The binder, a nanobody, covers a mostly helical, valine-rich surface on its target, the ATP-dependent Clp protease adapter protein ClpS from Actinomycetota.

Target sequence: MASVKPLRRSSTKSDVASETTVVTQRPWHVVVWNDPVTPMKVVVVVFKKVFGYSNNKCTQLMLSVHHDGRAVVWSGQRERAESYCVKLQVAGLQSTVEQDS

Starting binder: EVQLVESGGGLVQPGGSLRLSCAASGFSFSTIIMSWVRQAPGKGLEWIGRISKSGSLAYNPSLQSLVTISRDNSKNTLYLQMNSLRAEDTATYYCARTLFIDGTLNSYWGQGTTVTVSS

Co-folded model of the target and the binder:
């Protein structure tokens, strides 16, 4: 697939890539892995601080980490995914970035 | 006032070694988890590792063989030892602290120190 544009060369940074006509790179996923020593309450607070999600969403993500051993907590462009991953790691969580095959 | 001041950066040849320091003030350093993070020019942030108050370490697996994190609580100083440096290790290096206080997450970063690996 080939890239179209730029995003009409807007001088502002925007997420118009969500509606592309050609270029689609498979999204990069921010993954949090289960960590038996981190309290569930701390995981919820970290998700709220980093992503600004609702209490309900942060709780569901934390439960997925606990029950499934991992959860995808954010998806999008590589640079943003890497930035979120670092913020989670600095906060003490086990986090990686991956892309679908 | 919380302050984190990184130092020890500079120009180093490939294969060389360098020790960075992070001087901390304005908080109880000995009770805080500390991290190192770097950012190469034009690239995103890359987490290097962290050290707990008890000295427990966690590293980015891709960097684990190249770096060692330590702390000296008597000097309120965090250290990053880097060995076998390569051109791709050229970056600004930051120390960071993150606290869970009163139900909120509080993060603070230093200004950074620049390492350039070049012949």
């Amino acid at each position: 697939m080939a890239s179209v544009k730029p995003l009409r060369r807007s001088s502002t940074k925007s997420d118009v890539a969500s509606e592309t006509t050609v270029v689609t790179q498979r999204p990069w996923h921010v993954v949090v892995w289960n960590d038996p020593v981190t309290p569930m309450k701390v995981v919820v607070v970290v998700f709220k601080k980093v992503f600004g999600y609702s209490n309900n969403k942060c709780t569901q993500l934390m439960l997925s980490v606990h029950h499934d051993g991992r959860a995808v907590v954010w998806s999008g462009q590589r640079e943003r995914a890497e930035s979120y991953c670092v913020k989670l790691q600095v906060a003490g969580l086990q986090s990686t970035v991956e892309q679908d095959s | 006032e919380v302050q984190l001041v990184e130092s020890g950066g500079g120009l180093v040849q490939p294969g060389g070694s360098l020790r960075l320091s992070c001087a901390a003030s304005g908080f109880s350093f000995s009770t805080i988890i500390m991290s190192w993070v770097r950012q190469a020019p034009g690239k995103g942030l890359e987490w290097i590792g962290r050290i707990s108050k008890s000295g427990s370490l966690a590293y980015n697996p891709s960097l684990q063989s190249l770096v060692t994190i330590s702390r000296d609580n008597s000097k309120n100083t965090l250290y990053l030892q880097m060995n076998s440096l390569r051109a791709e290790d050229t970056a600004t290096y930051y120390c960071a602290r993150t606290l869970f206080i009163d139900g909120t997450l509080n993060s603070y970063w230093g200004q950074g120190t620049t390492v350039t690996v070049s012949s």

Every structure and binding outcome here is computed, with no measurement behind it. Numbering runs sequentially along each chain, without an antibody scheme. Each mutant alters the running best, initially the starting binder.

## Mutant 1

Problem: Arg50, in CDR2, hydrogen-bonds to the backbone of target Gln89 and Gly92. Does changing arginine 50 to lysine tend to improve or spoil binding?

Solution: It is predicted to spoil it. No reliable pose emerges; lysine keeps the charge but probably cannot reproduce arginine's hydrogen bonds.

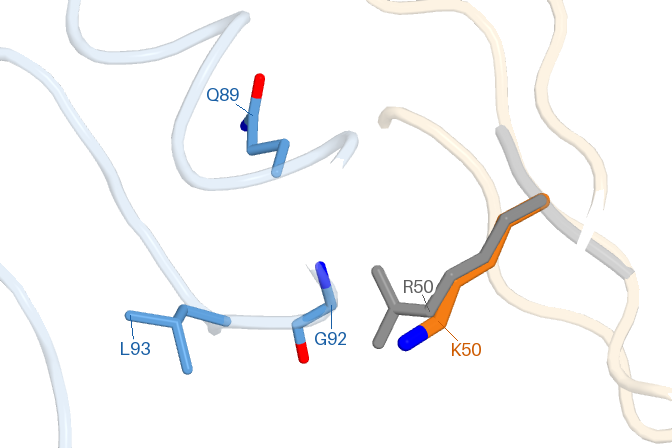
Arginine 50 (gray) to lysine (orange), overlaid on the earlier pose, with target Gln89, Gly92 and Leu93 (blue). The close-ups each come from a single predicted structure, whose polar contacts are dashed; some don't hold up in repeat predictions, and the text doesn't count them.

## Mutant 2

Problem: Phe29, in CDR1, has no lasting target contact. Is phenylalanine 29 to isoleucine a favourable change?

Solution: Yes, highly favourable in the prediction, and it becomes the running best. Ile29 also lacks stable contacts, so the interface does not explain the gain.

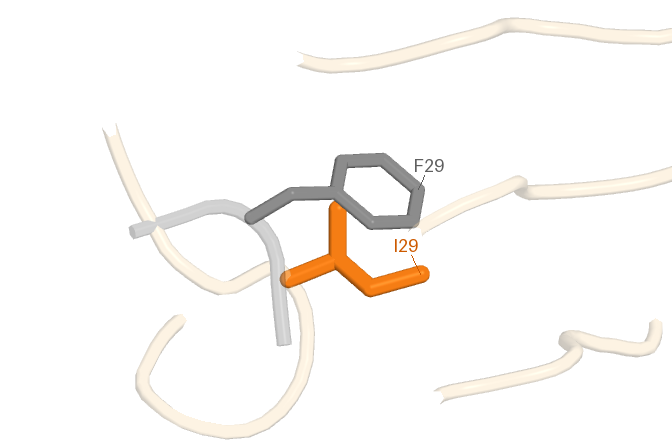
Phenylalanine 29 to isoleucine, with no target residue nearby.

## Mutant 3

Problem: Arg50 bonds to the target backbone, while Leu105, in CDR3, touches target Val46 and Lys49. Does changing arginine 50 to tyrosine and leucine 105 to isoleucine leave less affinity?

Solution: Yes, far less is predicted. The pose is uncertain, and either lost arginine bonds or altered branching at 105 could be responsible.

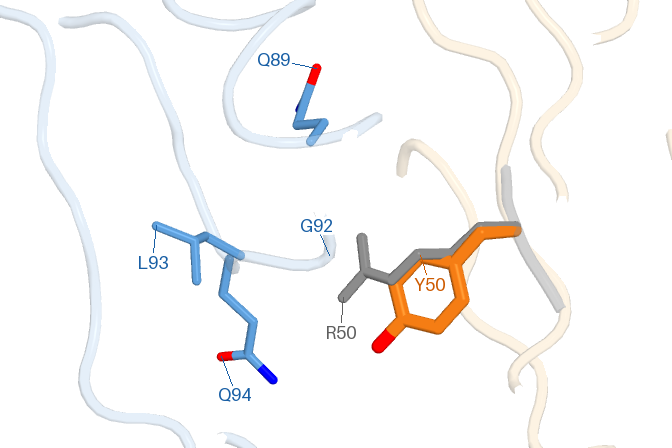
Arginine 50 to tyrosine, overlaid on the earlier pose, with target Gln89, Gly92, Leu93 and Gln94.

## Mutant 4

Problem: Ala96 grazes target Val90. After alanine 96 to tyrosine, how well does the nanobody bind?

Solution: Probably far less well. The model finds no convincing placement, perhaps because the ring has too little room.

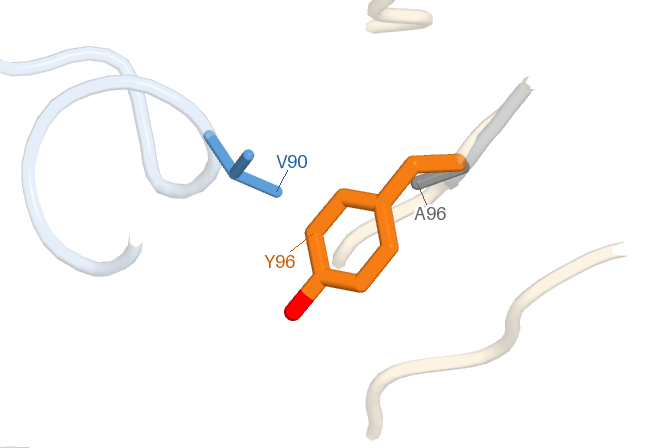
Alanine 96 to tyrosine, overlaid on the earlier pose, with target Val90.

## Mutant 5

Problem: Ser107, in CDR3, makes no consistent target contact. Does serine 107 to threonine improve or spoil binding?

Solution: It greatly improves predicted binding and is carried forward. Thr107 brushes target Val90, while binder Ser35 loses its contact there. The added methyl may steady the loop, since so light a touch explains little.

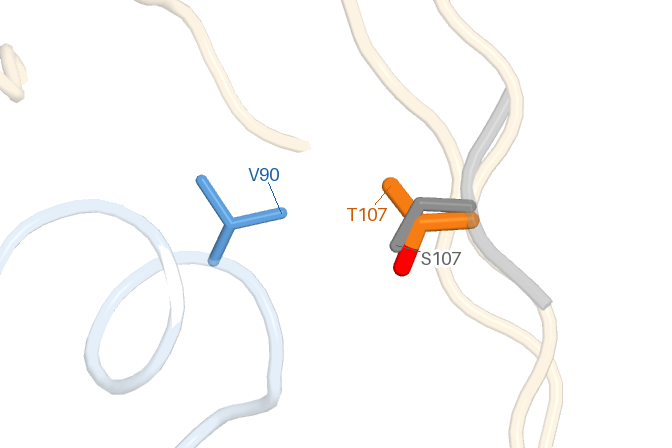
Serine 107 to threonine, with target Val90.

## Mutant 6

Problem: Phe100, in CDR3, rests against target Val42 and Val45. Is phenylalanine 100 to tryptophan favourable?

Solution: No, it is computed to be very unfavourable. Trp100 meets the same valines, so the contacts give no explanation; its larger ring may fit awkwardly.

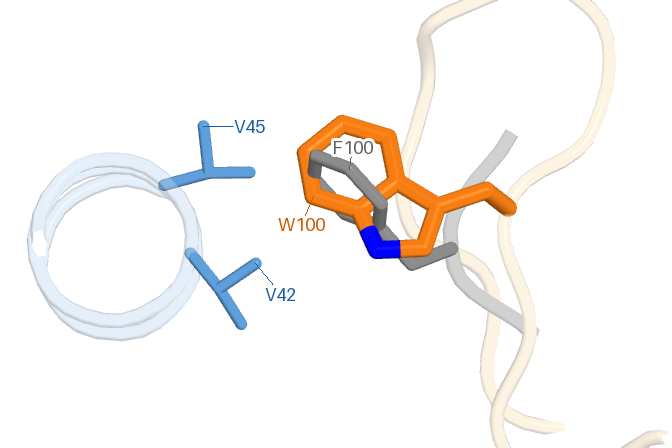
Phenylalanine 100 to tryptophan, with target Val42 and Val45.

## Mutant 7

Problem: Leu105 lies against target Val46 and Lys49; binder Asn106 has no regular partner. With leucine 105 to tyrosine and asparagine 106 to aspartate, does the mutant retain less affinity?

Solution: No, it is predicted to hold more, and both substitutions stay. Tyr105 adds target Ala91 and a hydrogen bond from its own backbone to target Lys49; Asp106 remains unengaged. Binder Phe100 gains target Val46, while binder Thr98 loses target Ala91. Broader nonpolar coverage may help, but neither substitution can be credited alone.

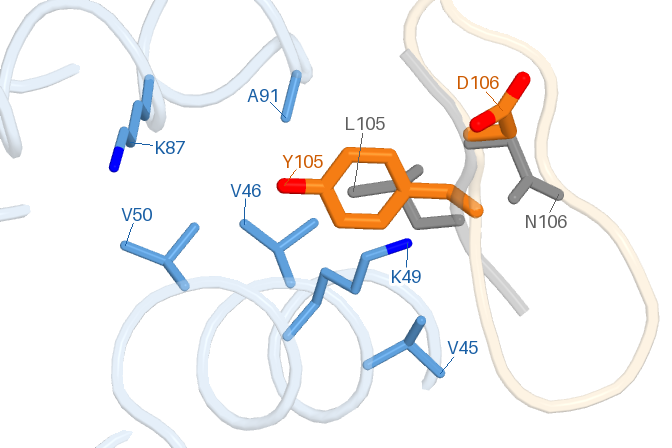
Leucine 105 to tyrosine and asparagine 106 to aspartate, with target Val46, Lys49 and Ala91.

## Mutant 8

Problem: Tyr105 spans target Val46, Lys49 and Ala91. After returning tyrosine 105 to leucine, how well does the nanobody bind?

Solution: About as well, by prediction, so the running best keeps tyrosine. The pose shifts, Leu105 lacks the hydrogen bond and target Ala91, and binder Phe100 loses target Val46. Binder Thr98 regains that alanine, perhaps compensating.

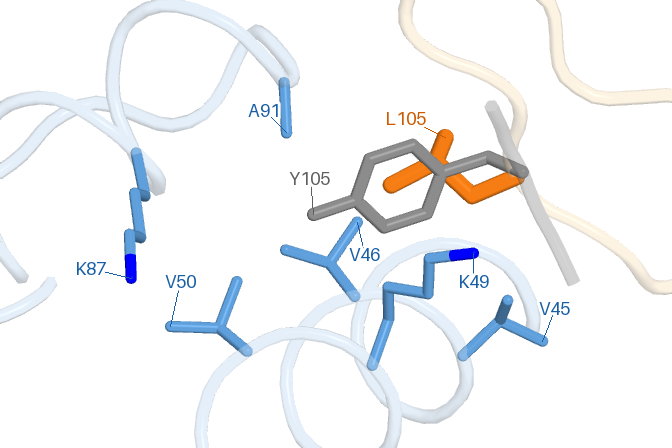
Tyrosine 105 to leucine, with target Val46, Lys49 and Ala91.

## Mutant 9

Problem: Tyr105 sits between target Val46, Lys49 and Ala91. Does tyrosine 105 to tryptophan improve or spoil binding?

Solution: It is expected to spoil it badly. No dependable pose appears; the double ring may be too wide for this site.

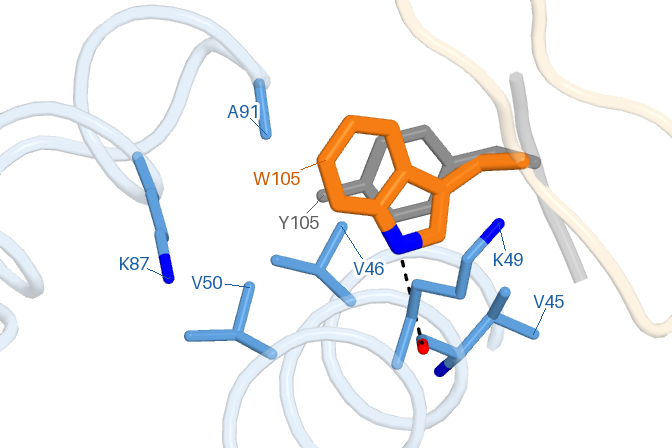
Tyrosine 105 to tryptophan, with target Val46, Lys49 and Ala91.

## Mutant 10

Problem: Phe100 covers target Val42, Val45 and Val46, and binder Thr104 skims target Val45 and Lys49. Is phenylalanine 100 to isoleucine with threonine 104 to tyrosine favourable?

Solution: No, the prediction is unfavourable. Ile100 reaches only target Val42, Tyr104 finds no lasting partner, and binder Tyr105 loses its hydrogen bond. Reduced valine coverage is a plausible cause, though either substitution may contribute.

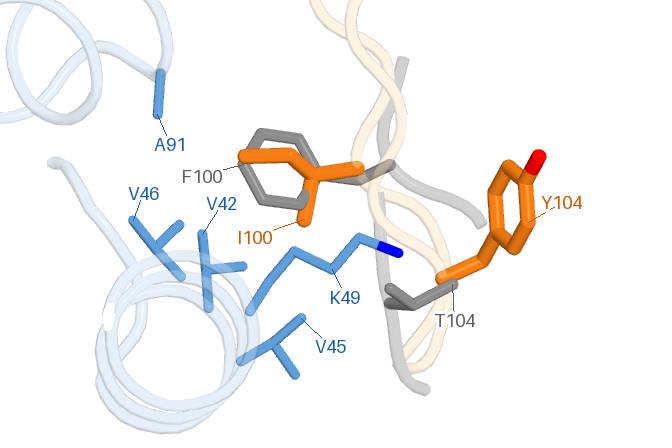
Phenylalanine 100 to isoleucine and threonine 104 to tyrosine, with target Val42, Val45, Val46 and Lys49.

## Mutant 11

Problem: Phe100 lies across those same target valines. Does phenylalanine 100 to methionine leave less affinity?

Solution: Yes, computed affinity falls sharply. Met100 keeps target Val42 and Val45 but misses Val46. A flexible chain probably covers this patch less well than a flat ring.

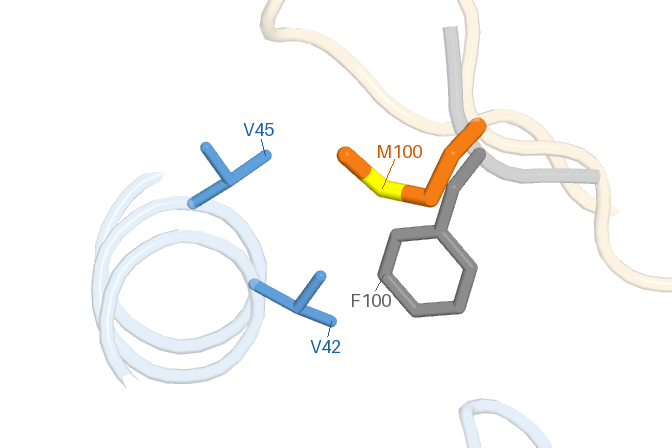
Phenylalanine 100 to methionine, the old binder overlaid on the new pose, with target Val42 and Val45.

## Mutant 12

Problem: Thr104 lightly meets target Val45 and Lys49, as binder Thr107 does target Val90. After threonine 104 to glutamate and threonine 107 to methionine, how well does the nanobody bind?

Solution: Far less well, according to the model. Glu104 only grazes target Val45, while Met107 presses against target Lys87 and Val90. Binder Thr98 gains target Ala91, but binder Arg50 and Tyr105 lose hydrogen bonds to target Gln89 and Lys49, respectively. Those losses may outweigh the added packing.

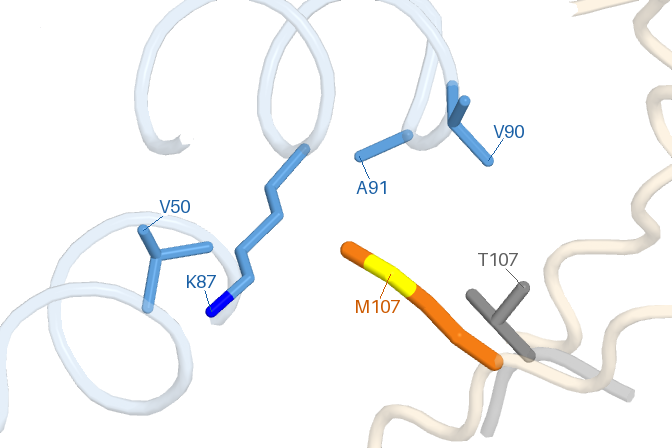
Threonine 107 to methionine, with target Val50, Lys87, Val90 and Ala91.

## Mutant 13

Problem: Phe100 contacts target Val42, Val45 and Val46, with binder Thr104 at the patch's edge. Does phenylalanine 100 to tyrosine with threonine 104 to isoleucine improve or spoil binding?

Solution: It severely spoils predicted binding. In a shifted pose, Tyr100 keeps only target Val42, Ile104 is disengaged, and binder Tyr105 loses its hydrogen bond, although binder Trp47 and Thr98 gain contacts. A hydroxyl may suit the valines poorly, but its effect is not isolated.

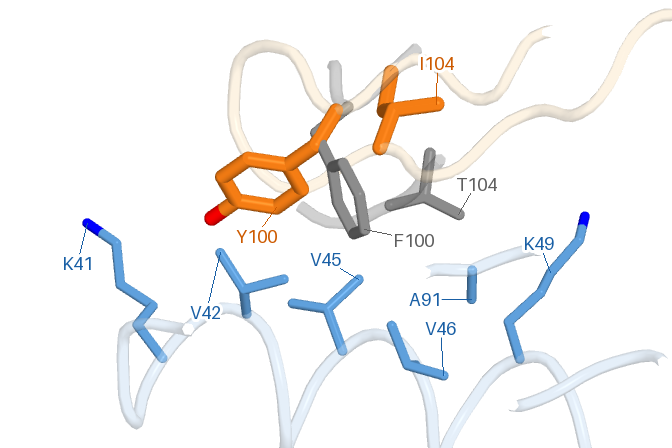
Phenylalanine 100 to tyrosine and threonine 104 to isoleucine, with target Val42, Val45, Val46 and Lys49.

## Mutant 14

Problem: Thr104 brushes target Val45 and Lys49, and binder Tyr105 engages target Val46, Lys49 and Ala91. Is threonine 104 to methionine with tyrosine 105 to aspartate favourable?

Solution: No, it is modelled as strongly unfavourable, with no trustworthy pose. A short, charged aspartate probably sacrifices nonpolar packing despite the nearby lysine, though methionine may share the blame.

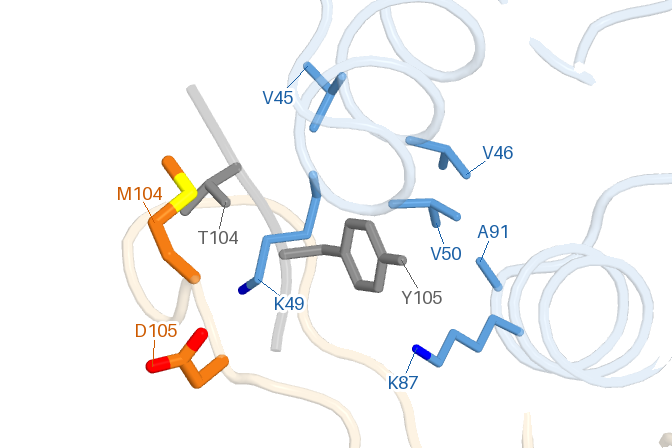
Threonine 104 to methionine and tyrosine 105 to aspartate, overlaid on the earlier pose, with target Val45, Val46, Lys49 and Ala91.

## Mutant 15

Problem: Ile32, in CDR1, has no persistent target contact. Does isoleucine 32 to valine leave less affinity?

Solution: No, predicted affinity rises, making this the running best. Val32 likewise has no steady partner, leaving the gain unexplained by contacts.

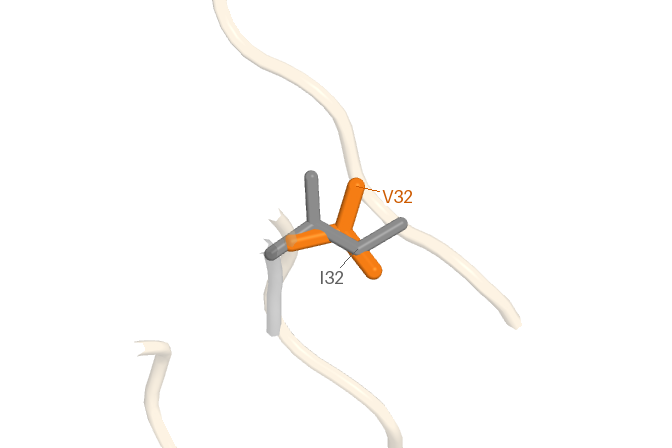
Isoleucine 32 to valine, with no target residue nearby.

## Mutant 16

Problem: Thr98, in CDR3, now hydrogen-bonds to the backbone of target Val90. After threonine 98 to methionine, how well does the nanobody bind?

Solution: It is expected to bind far less well. Met98 leans on target Val90 and Ala91 without that bond, and binder Phe100 loses target Val46. Added bulk seems a poor exchange for threonine's hydroxyl.

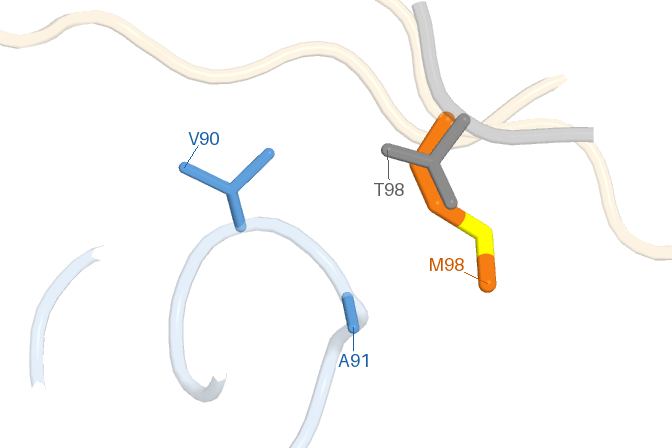
Threonine 98 to methionine, with target Val90 and Ala91.

## Mutant 17

Problem: Asp106 now just reaches target Lys49. Is aspartate 106 to asparagine favourable?

Solution: It is predicted to be neutral, so aspartate stays. Asn106 keeps the faint contact, and binder Thr107 settles against target Val90. The charge appears dispensable: neither reversal, at 105 or 106, clearly undoes their joint gain.

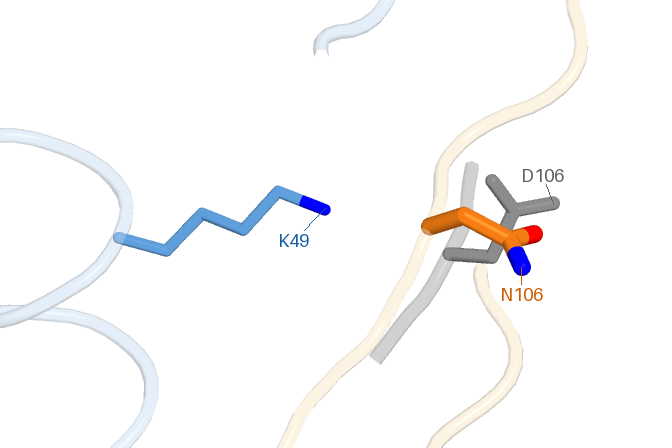
Aspartate 106 to asparagine, with target Lys49.

## What the target wants

The best design carries Ile29, Val32, Tyr105, Asp106 and Thr107. It has a confidently modelled interface and is predicted to bind far better than the start.

Its sequence: EVQLVESGGGLVQPGGSLRLSCAASGFSISTVIMSWVRQAPGKGLEWIGRISKSGSLAYNPSLQSLVTISRDNSKNTLYLQMNSLRAEDTATYYCARTLFIDGTYDTYWGQGTTVTVSS

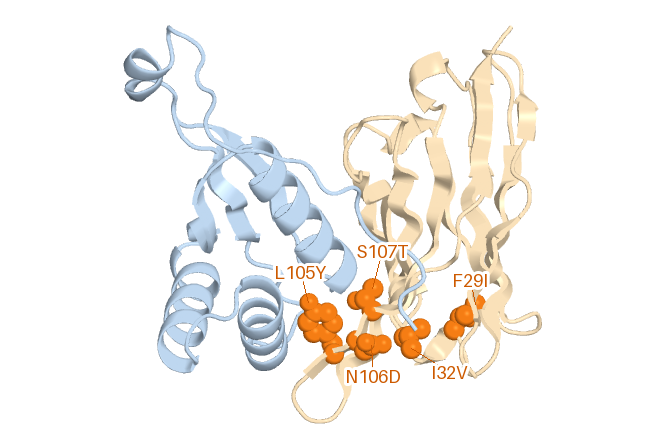
The final complex, target pale blue and binder pale orange, with side chains that differ from the start as orange spheres.

The predictions favour closely fitted hydrophobic packing, supported by hydrogen bonds involving the backbone. Binder Phe100 covers target Val42, Val45 and Val46. Binder Tyr105 spans target Val46, Lys49 and Ala91, though leucine serves about as well. The binder's small, polar Thr98 bonds to target Val90, and framework Leu45, Trp47 and Trp109 rest on target Val86, Gln89 and Val90, respectively.

They also favour isoleucine at binder position 29, valine at 32 and threonine at 107, despite little or no direct contact, and arginine over lysine at 50, although it is not among the final contacts. They count against replacing Phe100, and against tyrosine at 96, methionine at 98 or tryptophan at 105. Aspartate at 105 and replacements for Thr104 also fare poorly, though only ever alongside another substitution.